# Side-chain changes in a minibinder against PurQ

Target, phosphoribosylformylglycinamidine synthase subunit PurQ from Novosphingobium aromaticivorans: MAFTSAVITFPGSNCDRDMAVAIEQVCGGTVHRVWHGDADLPEGLDFIALPGGFSYGDYLRSGAMAARSPVMQAVVRAAERGVTVLGVCNGFQVLTEAGLLPGALMRNAGIRFVCRDVKLTVENNQSLFTAGYDAGQQITIPVAHHDGNYFADDATLDRIEGEGRVAFRYAEEVNGSARNIAGVLNDRGNVLGMMPHPERMIEAAHGGSDGRALFESVVRGLVEA

Starting minibinder, 86 residues: GLKELLRRLVKKNAKKYKLNSYDKIFDFFSKVLEEGMDEVDDEKAQVRVEEVVVEAALKVLEEFEDKGGNYEISEDFVLDALDEFF

Backbone model:
Amino acid sequence: MAFTSAVITFPGSNCDRDMAVAIEQVCGGTVHRVWHGDADLPEGLDFIALPGGFSYGDYLRSGAMAARSPVMQAVVRAAERGVTVLGVCNGFQVLTEAGLLPGALMRNAGIRFVCRDVKLTVENNQSLFTAGYDAGQQITIPVAHHDGNYFADDATLDRIEGEGRVAFRYAEEVNGSARNIAGVLNDRGNVLGMMPHPERMIEAAHGGSDGRALFESVVRGLVEA
Amino acid sequence: GLKELLRRLVKKNAKKYKLNSYDKIFDFFSKVLEEGMDEVDDEKAQVRVEEVVVEAALKVLEEFEDKGGNYEISEDFVLDALDEFF
Repeated sequence: MAFTSAVITFPGSNCDRDMAVAIEQVCGGTVHRVWHGDADLPEGLDFIALPGGFSYGDYLRSGAMAARSPVMQAVVRAAERGVTVLGVCNGFQVLTEAGLLPGALMRNAGIRFVCRDVKLTVENNQSLFTAGYDAGQQITIPVAHHDGNYFADDATLDRIEGEGRVAFRYAEEVNGSARNIAGVLNDRGNVLGMMPHPERMIEAAHGGSDGRALFESVVRGLVEA
Repeated sequence: GLKELLRRLVKKNAKKYKLNSYDKIFDFFSKVLEEGMDEVDDEKAQVRVEEVVVEAALKVLEEFEDKGGNYEISEDFVLDALDEFF
């Protein structure tokens, strides 16, 4: 069965290629590159990815402008119909600004660009994105951001914790994120936003492959269901 | 201060962009934001630059969408949207 994906391209993005390659290598099938200015998505999509690395993406609310792109109305409608959506780094910011995920991404604590491999704990291995990991597994995936500090009020944090919507947690302090949250699911579990870049950790040349299981989980869950 | 800086950057960049498509509006505000961030080195001022520029961009994009996407946003509309935050 053909697996069909779209990678959204935002102006000056340099991570969209890494995302497309990761999906091609791990999920297979067709990967469409869709310009943010296009109002429509290809039909029959299984998976939509919002990569990071926008040319204007180093600024705090860069995701707010990107969330208004013509393609994002189609992405929101697809997500509401249950299409699987992954947002990484700036893409996570876009998902929070579009209202698909709770909370916001803010300037890192200590006001520093963080660029390194970080350890994450898999907090929920029952989601579409995480079924290929063991519960409590520690994985190593890189971050590269200035505005990765996840924020939400206590009521929202309690809700996402209680509903099992924290997918990943930093194993150590990285950027000041509330409760060390590194990745969050929506209420239906079909939308994941995360700051670490799984697409940059899928093979030995990357220094490891701990991000690979995320993409394997998605394709297995969607093809085998 | 910050108001005059951002108004100057809007006027400067409005000469380069015809604000009649999503791409041009995005490029315009991205440039204003980049230049505003480059001109201030205080963290509090940088946060404020981002807030004002992004909120102005959202108002402009809303107006552009309301007009059906074939409308040229005027420099005055941009300046008015910016001024609301001062």

The target site comprised helical residues R61, S62, A64, M65, A66, R68, P70 and Q73, strand residue W35, and loop residues P11, H36, G37, F54, Y56, D58, Y59, L60, S69, R107 and I111. All structures, and all effects on binding, were computed rather than measured. Each variant was made from, and compared with, the best design up to that point, termed the working design.

## Binder helices 2 and 3

The A56→V variant, in helix 3, gave neither a gain nor a loss in predicted binding and was not retained. Valine added a little nonpolar bulk, but neither this variant nor the starting design could be placed reliably on the target, so no contacts could be compared.

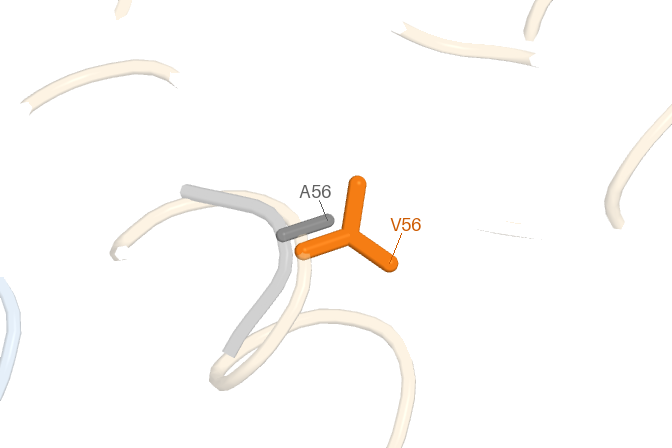
Binder change A56→V, with no target residue near enough to draw; close-ups show the old side chain in gray, the new one in orange and target residues in blue. Here and below, any dashes link polar atoms that lie close in one sampled model; a bond that most other predictions lack is treated as absent in the text.

Incorporating F26→T and E34→L in helix 2, with E50→V and E55→Q in helix 3, was predicted to reduce affinity. The set removed an aromatic ring and three negative charges. The binding geometry remained uncertain, and the loss could not be traced to a contact.

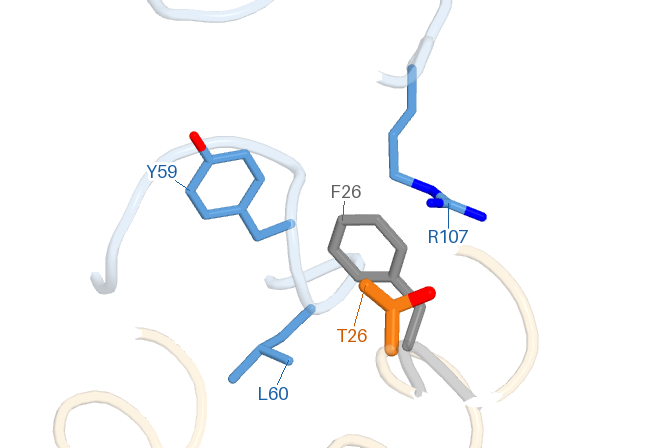
Binder change F26→T near target Y59, L60 and R107, with the old binder laid onto the new pose.

Under F26→Y in helix 2 and E50→W, V54→T and L61→A in helix 3, modelled affinity moved downward. Threonine and alanine offered less hydrophobic surface than the residues they replaced, while tryptophan put a large ring in place of a charge. No dependable pose showed which of these mattered.

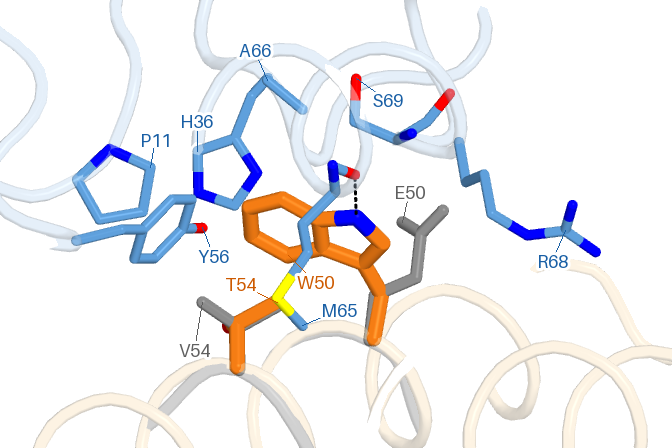
Binder changes E50→W and V54→T near target H36, Y56, M65 and R68, with the old binder superposed on the new pose.

The variant combining Y22→K and F26→Y in helix 2 with E43→L and E50→W in helix 3 was predicted to bind about as well as the working design and was not kept. It shared two changes with the preceding variant, suggesting that the accompanying changes influenced the outcome, although its placement was also unresolved.

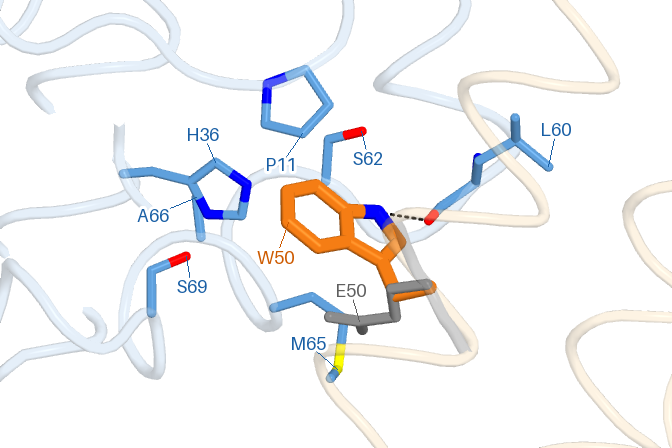
Binder change E50→W near target H36, L60, S62 and M65, with the old binder overlaid on the new pose.

Introducing S30→V in helix 2, with Q46→D, L58→Q and E65→R in helix 3, lowered the computed affinity. A hydrophobic side chain became polar at position 58, and the charge at 65 was reversed. Either could have been unfavorable at a site bearing nonpolar groups and arginines, but no reliable contacts supported that inference.

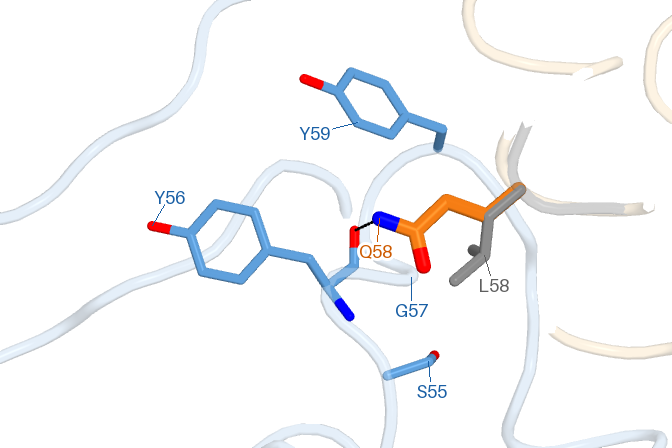
Binder change L58→Q near target S55, Y56, G57 and Y59, with the old binder superposed on the new pose.

Under E43→M in helix 3, predicted affinity did not move appreciably, and E43 was retained. Exchanging this carboxylate for a flexible, nonpolar side chain left the binder without a well-defined position on the target.

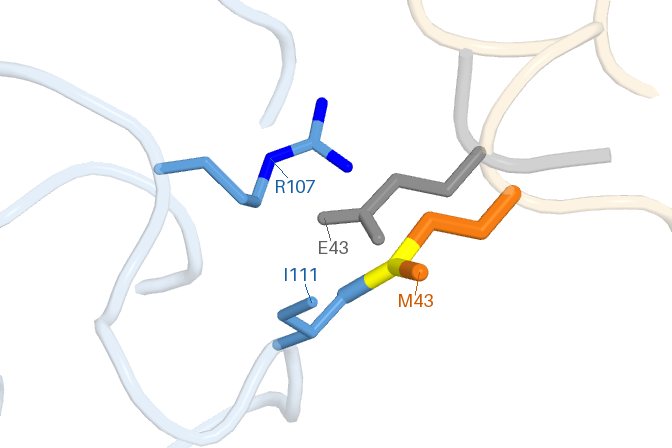
Binder change E43→M beside target R107 and I111.

The variant carrying M37→L in helix 2 and A57→Y, L61→W and E62→D in helix 3 was dropped for weaker predicted binding. Large aromatic rings one turn apart, at 57 and 61, may have crowded that face of the helix, but the complex was too uncertain to confirm this.

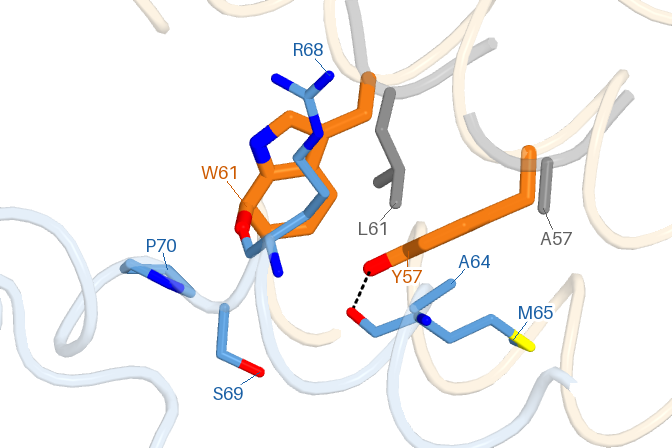
Binder changes L61→W and A57→Y near target A64, M65, R68, S69 and P70.

Incorporating E50→A alone was predicted to reduce affinity. Alanine generally suits a helix, so the loss pointed to a role for the glutamate side chain in helix 3. Neither design yielded contacts trustworthy enough to identify that role.

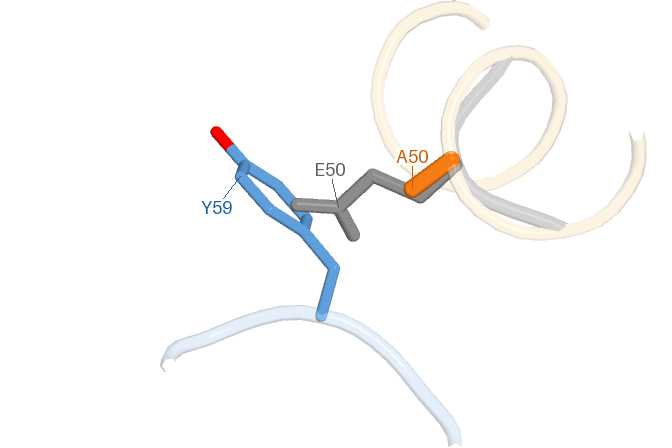
Binder change E50→A near target Y59, with the old binder laid onto the new pose.

Under F26→E in helix 2 and E43→W, L58→W and E65→Y in helix 3, computed affinity fell. Helix 2 lost a ring while helix 3 gained three. The extra aromatic surface did not produce a settled pose, and the cause of the decline remained unclear.

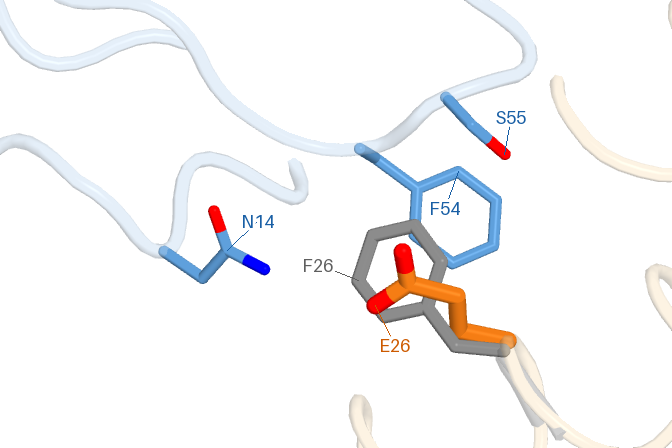
Binder change F26→E near target N14, F54 and S55, with the old binder overlaid on the new pose.

The variant with F26→V, S30→L and M37→Q in helix 2 and E50→F in helix 3 was predicted to bind worse, leaving the starting sequence as the working design. Removal of E50 may have contributed, as with alanine, but there was again no dependable interface to examine.

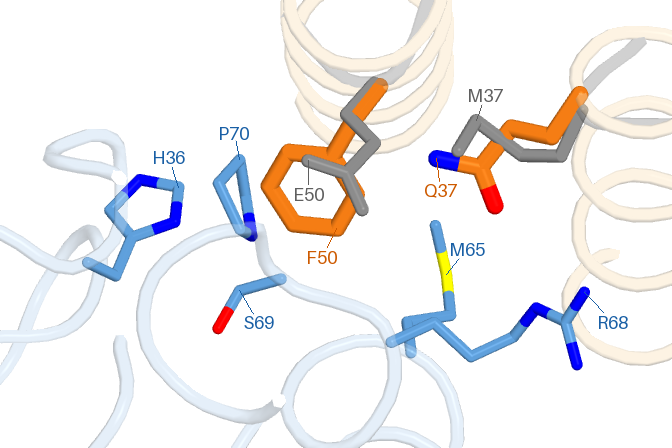
Binder changes E50→F and M37→Q near target H36, M65, R68 and P70, with the old binder superposed on the new pose.

## The surfaces around target R68 and Y59

Incorporating Y22→W, S30→M and E34→Q in helix 2, with E62→D in helix 3, raised predicted affinity, and all four changes entered the working design. The binder now adopted a well-defined pose. Its W22 lay against target H36, R68, S69 and P70 and hydrogen-bonded to the R68 backbone, an arrangement suited to an indole, which combines a broad face with a hydrogen-bond donor.

Binder M30, longer and less polar than serine, reached target Y56 and M65. Binder D62 formed a salt bridge with target R68, whereas Q34 only grazed target Y59. No single change could be credited, and E62→D had already appeared in an unfavorable combination.

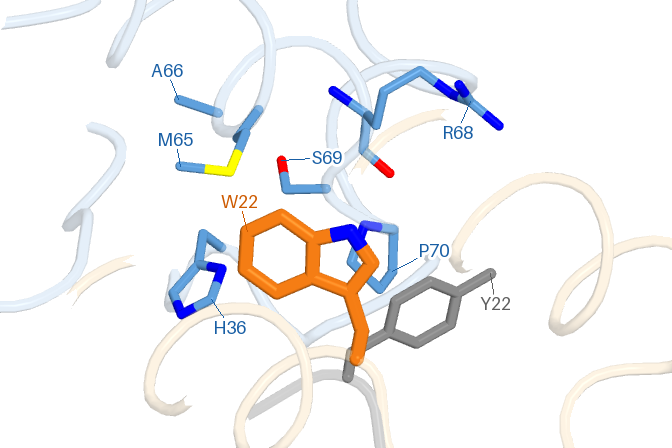
Binder change Y22→W among target H36, M65, A66, R68, S69 and P70.

Under D62→Y in helix 3, modelled affinity moved sharply downward, and D62 was kept. The aspartate had paired with target R68; with a bulky, neutral tyrosine there, the binder could no longer be placed reliably. This isolated change suggested that the pose depended on the charge pair, on a compact side chain at 62, or on both.

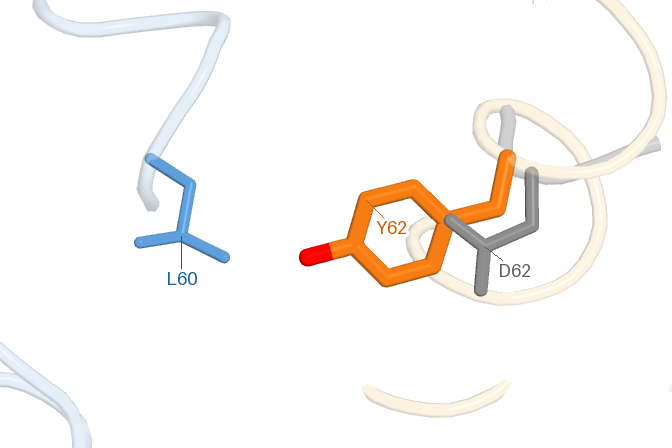
Binder change D62→Y near target L60, with the old binder laid onto the new pose.

The M37→L variant, in helix 2, showed no clear gain or loss in predicted binding and was not adopted. Leucine rested against target Y59 as methionine had, suggesting that either nonpolar side chain could cover the ring. Contacts also appeared elsewhere without evident benefit: binder W22 met target P11, binder D27 hydrogen-bonded to target Y56, and binder Q34 sat more firmly against target Y59.

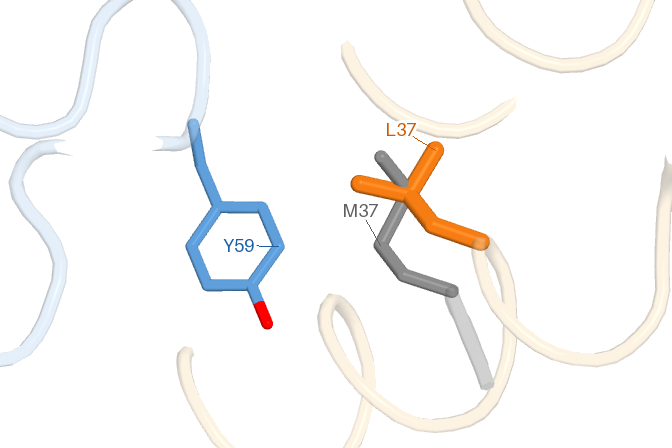
Binder change M37→L beside target Y59.

Introducing L9→I in helix 1, Q34→D in helix 2, and E50→W and L61→F in helix 3 was predicted to reduce affinity greatly. The pose became uncertain, and the set was discarded. In the working design, L9 had made no persistent target contact, Q34 had only brushed target Y59, and L61 had leaned on target R68.

Binder E50 had been more extensively engaged, lying along target Y59 and L60, hydrogen-bonding to the backbone of L60 and R61, and forming a salt bridge with R107. Tryptophan could not reproduce those carboxylate interactions, making E50→W a plausible, though not isolated, cause.

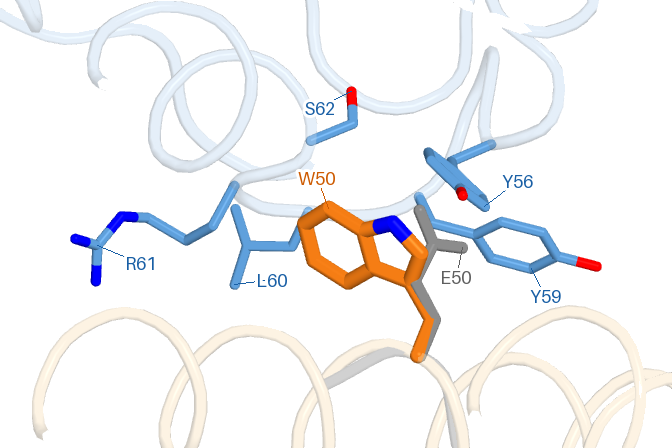
Binder change E50→W near target Y56, Y59, L60, R61 and S62, with the old binder overlaid on the new pose.

Under W22→M and F26→W in helix 2 and E50→Q and L61→E in helix 3, computed affinity fell steeply. The defined pose was lost, and none of the changes was carried forward. Methionine lacked the indole that had fitted against target H36 and P70, glutamine lacked the charge that had paired with target R107, and glutamate replaced a nonpolar contact with target R68. Binder F26 had occupied a patch formed by target P11, Y56 and M65, but the effect of enlarging it could not be separated from the rest.

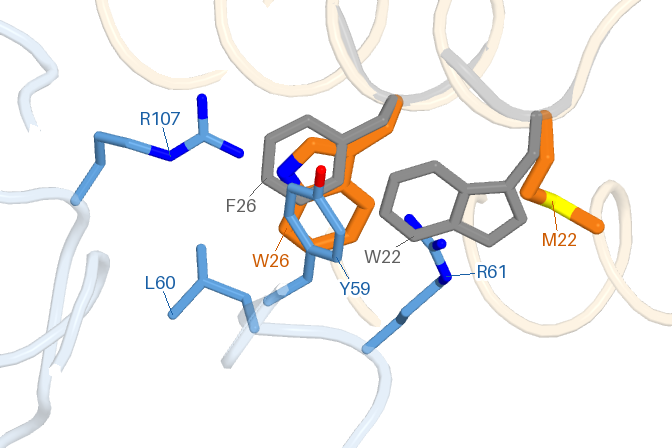
Binder changes F26→W and W22→M near target Y59, L60, R61 and R107, with the old binder superposed on the new pose.

## The surfaces around target W35, M65 and R107

The variant combining K3→R in helix 1, D23→E and K24→E in helix 2, and A57→G in helix 3 was predicted to bind far better and became the working design. Binder D23 had only skimmed target W35, H36 and G37. Glutamate, one methylene longer, hydrogen-bonded to W35 and lay against W35 and G37. Binder positions 3 and 24 had no lasting target contact before or after.

Binder A57 had rested on target M65, which G57 scarcely reached. Meanwhile, binder F29 gained contact with target M65, and binder F26 with target H36 and A66. Removing the methyl group may have let helix 2 settle closer, although the contributions of the four changes were not separated.

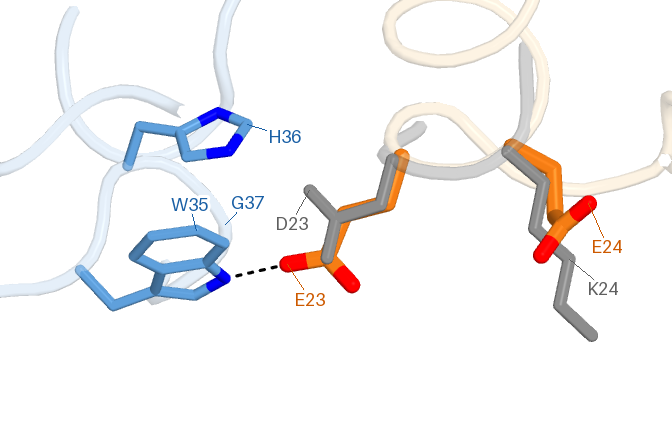
Binder changes D23→E and K24→E with target W35, H36 and G37.

Incorporating F26→W alone in helix 2 boosted predicted affinity, and the change was retained. Phenylalanine had contacted target P11, H36, M65 and A66; tryptophan kept the last three and engaged Y56 in place of P11. The larger ring probably filled this mostly nonpolar patch more fully. The earlier loss with F26→W may therefore have reflected its companion changes or the different background, which still contained D23 and A57.

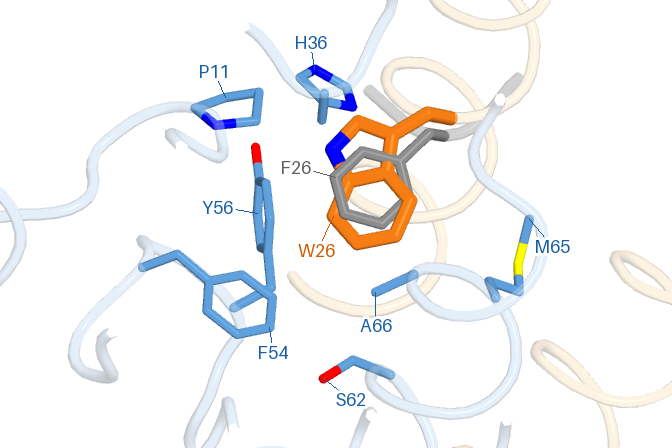
Binder change F26→W among target P11, H36, F54, Y56, S62, M65 and A66.

Under Q46→W, E50→Y, L58→D and E65→S, all in helix 3, modelled affinity moved far downward. The binder lost its reliable placement, and the set was rejected. Binder Q46 had made no steady contact, but E50 and E65 had formed salt bridges with target R107 and R68, respectively, and L58 had covered target A64 and M65. Neutralizing both acids while placing a charge against a hydrophobic patch offered a likely explanation, without identifying a single cause.

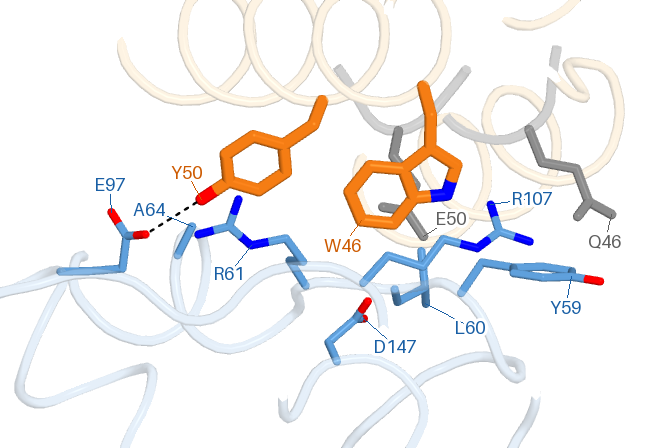
Binder changes E50→Y and Q46→W near target Y59, L60, R61 and R107.

## The complete interface

The best design overall carried K3→R, Y22→W, D23→E, K24→E, F26→W, S30→M, E34→Q, A57→G and E62→D. It had a confidently modelled interface and was predicted to bind far better than the starting design.

Final sequence: GLRELLRRLVKKNAKKYKLNSWEEIWDFFMKVLQEGMDEVDDEKAQVRVEEVVVEAGLKVLDEFEDKGGNYEISEDFVLDALDEFF

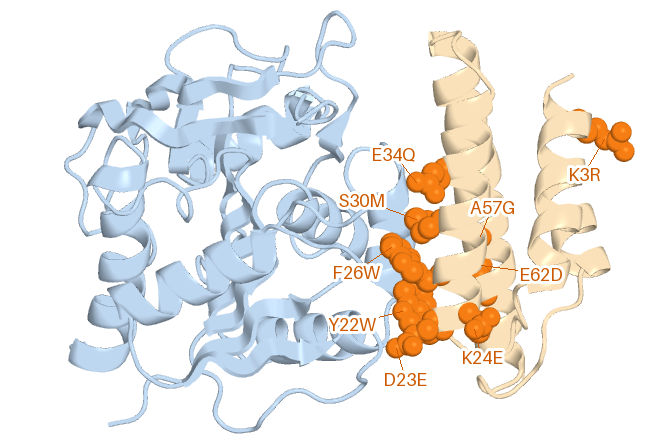
The final complex, with the target in pale blue, the binder in pale orange and side chains that differ from the start as orange spheres.

On binder helix 2, the predictions favored large aromatic and other nonpolar side chains, edged by hydrogen bonds. Tryptophan at 26, against target H36, Y56, M65 and A66, was supported by an isolated change. Binder W22, finally hydrogen-bonded to target H36, E23, hydrogen-bonded to target W35, and M30, against target Y56 and S62, arrived in favorable groups. Binder F29 covered target M65, Q34 met target Y56, and L33 and M37 covered target Y59, with leucine tolerated at 37.

On helix 3, they favored acids facing the target's arginines: E50 with R107, E55 with R61, and D62 and E65 with R68. Single changes supported the acids at 50 and 62 most directly. Between these charges, aliphatic binder residues V54, L58 and L61 lay along the target helix from R61 to R68, with glycine at 57.

The predictions argued against replacing E50 or putting tyrosine at 62. With less certainty, because the changes came in groups, they also disfavored losing the ring at 26, adding bulk at 57, removing the acid at 65, and exchanging the leucines at 58 and 61 for polar or aromatic residues.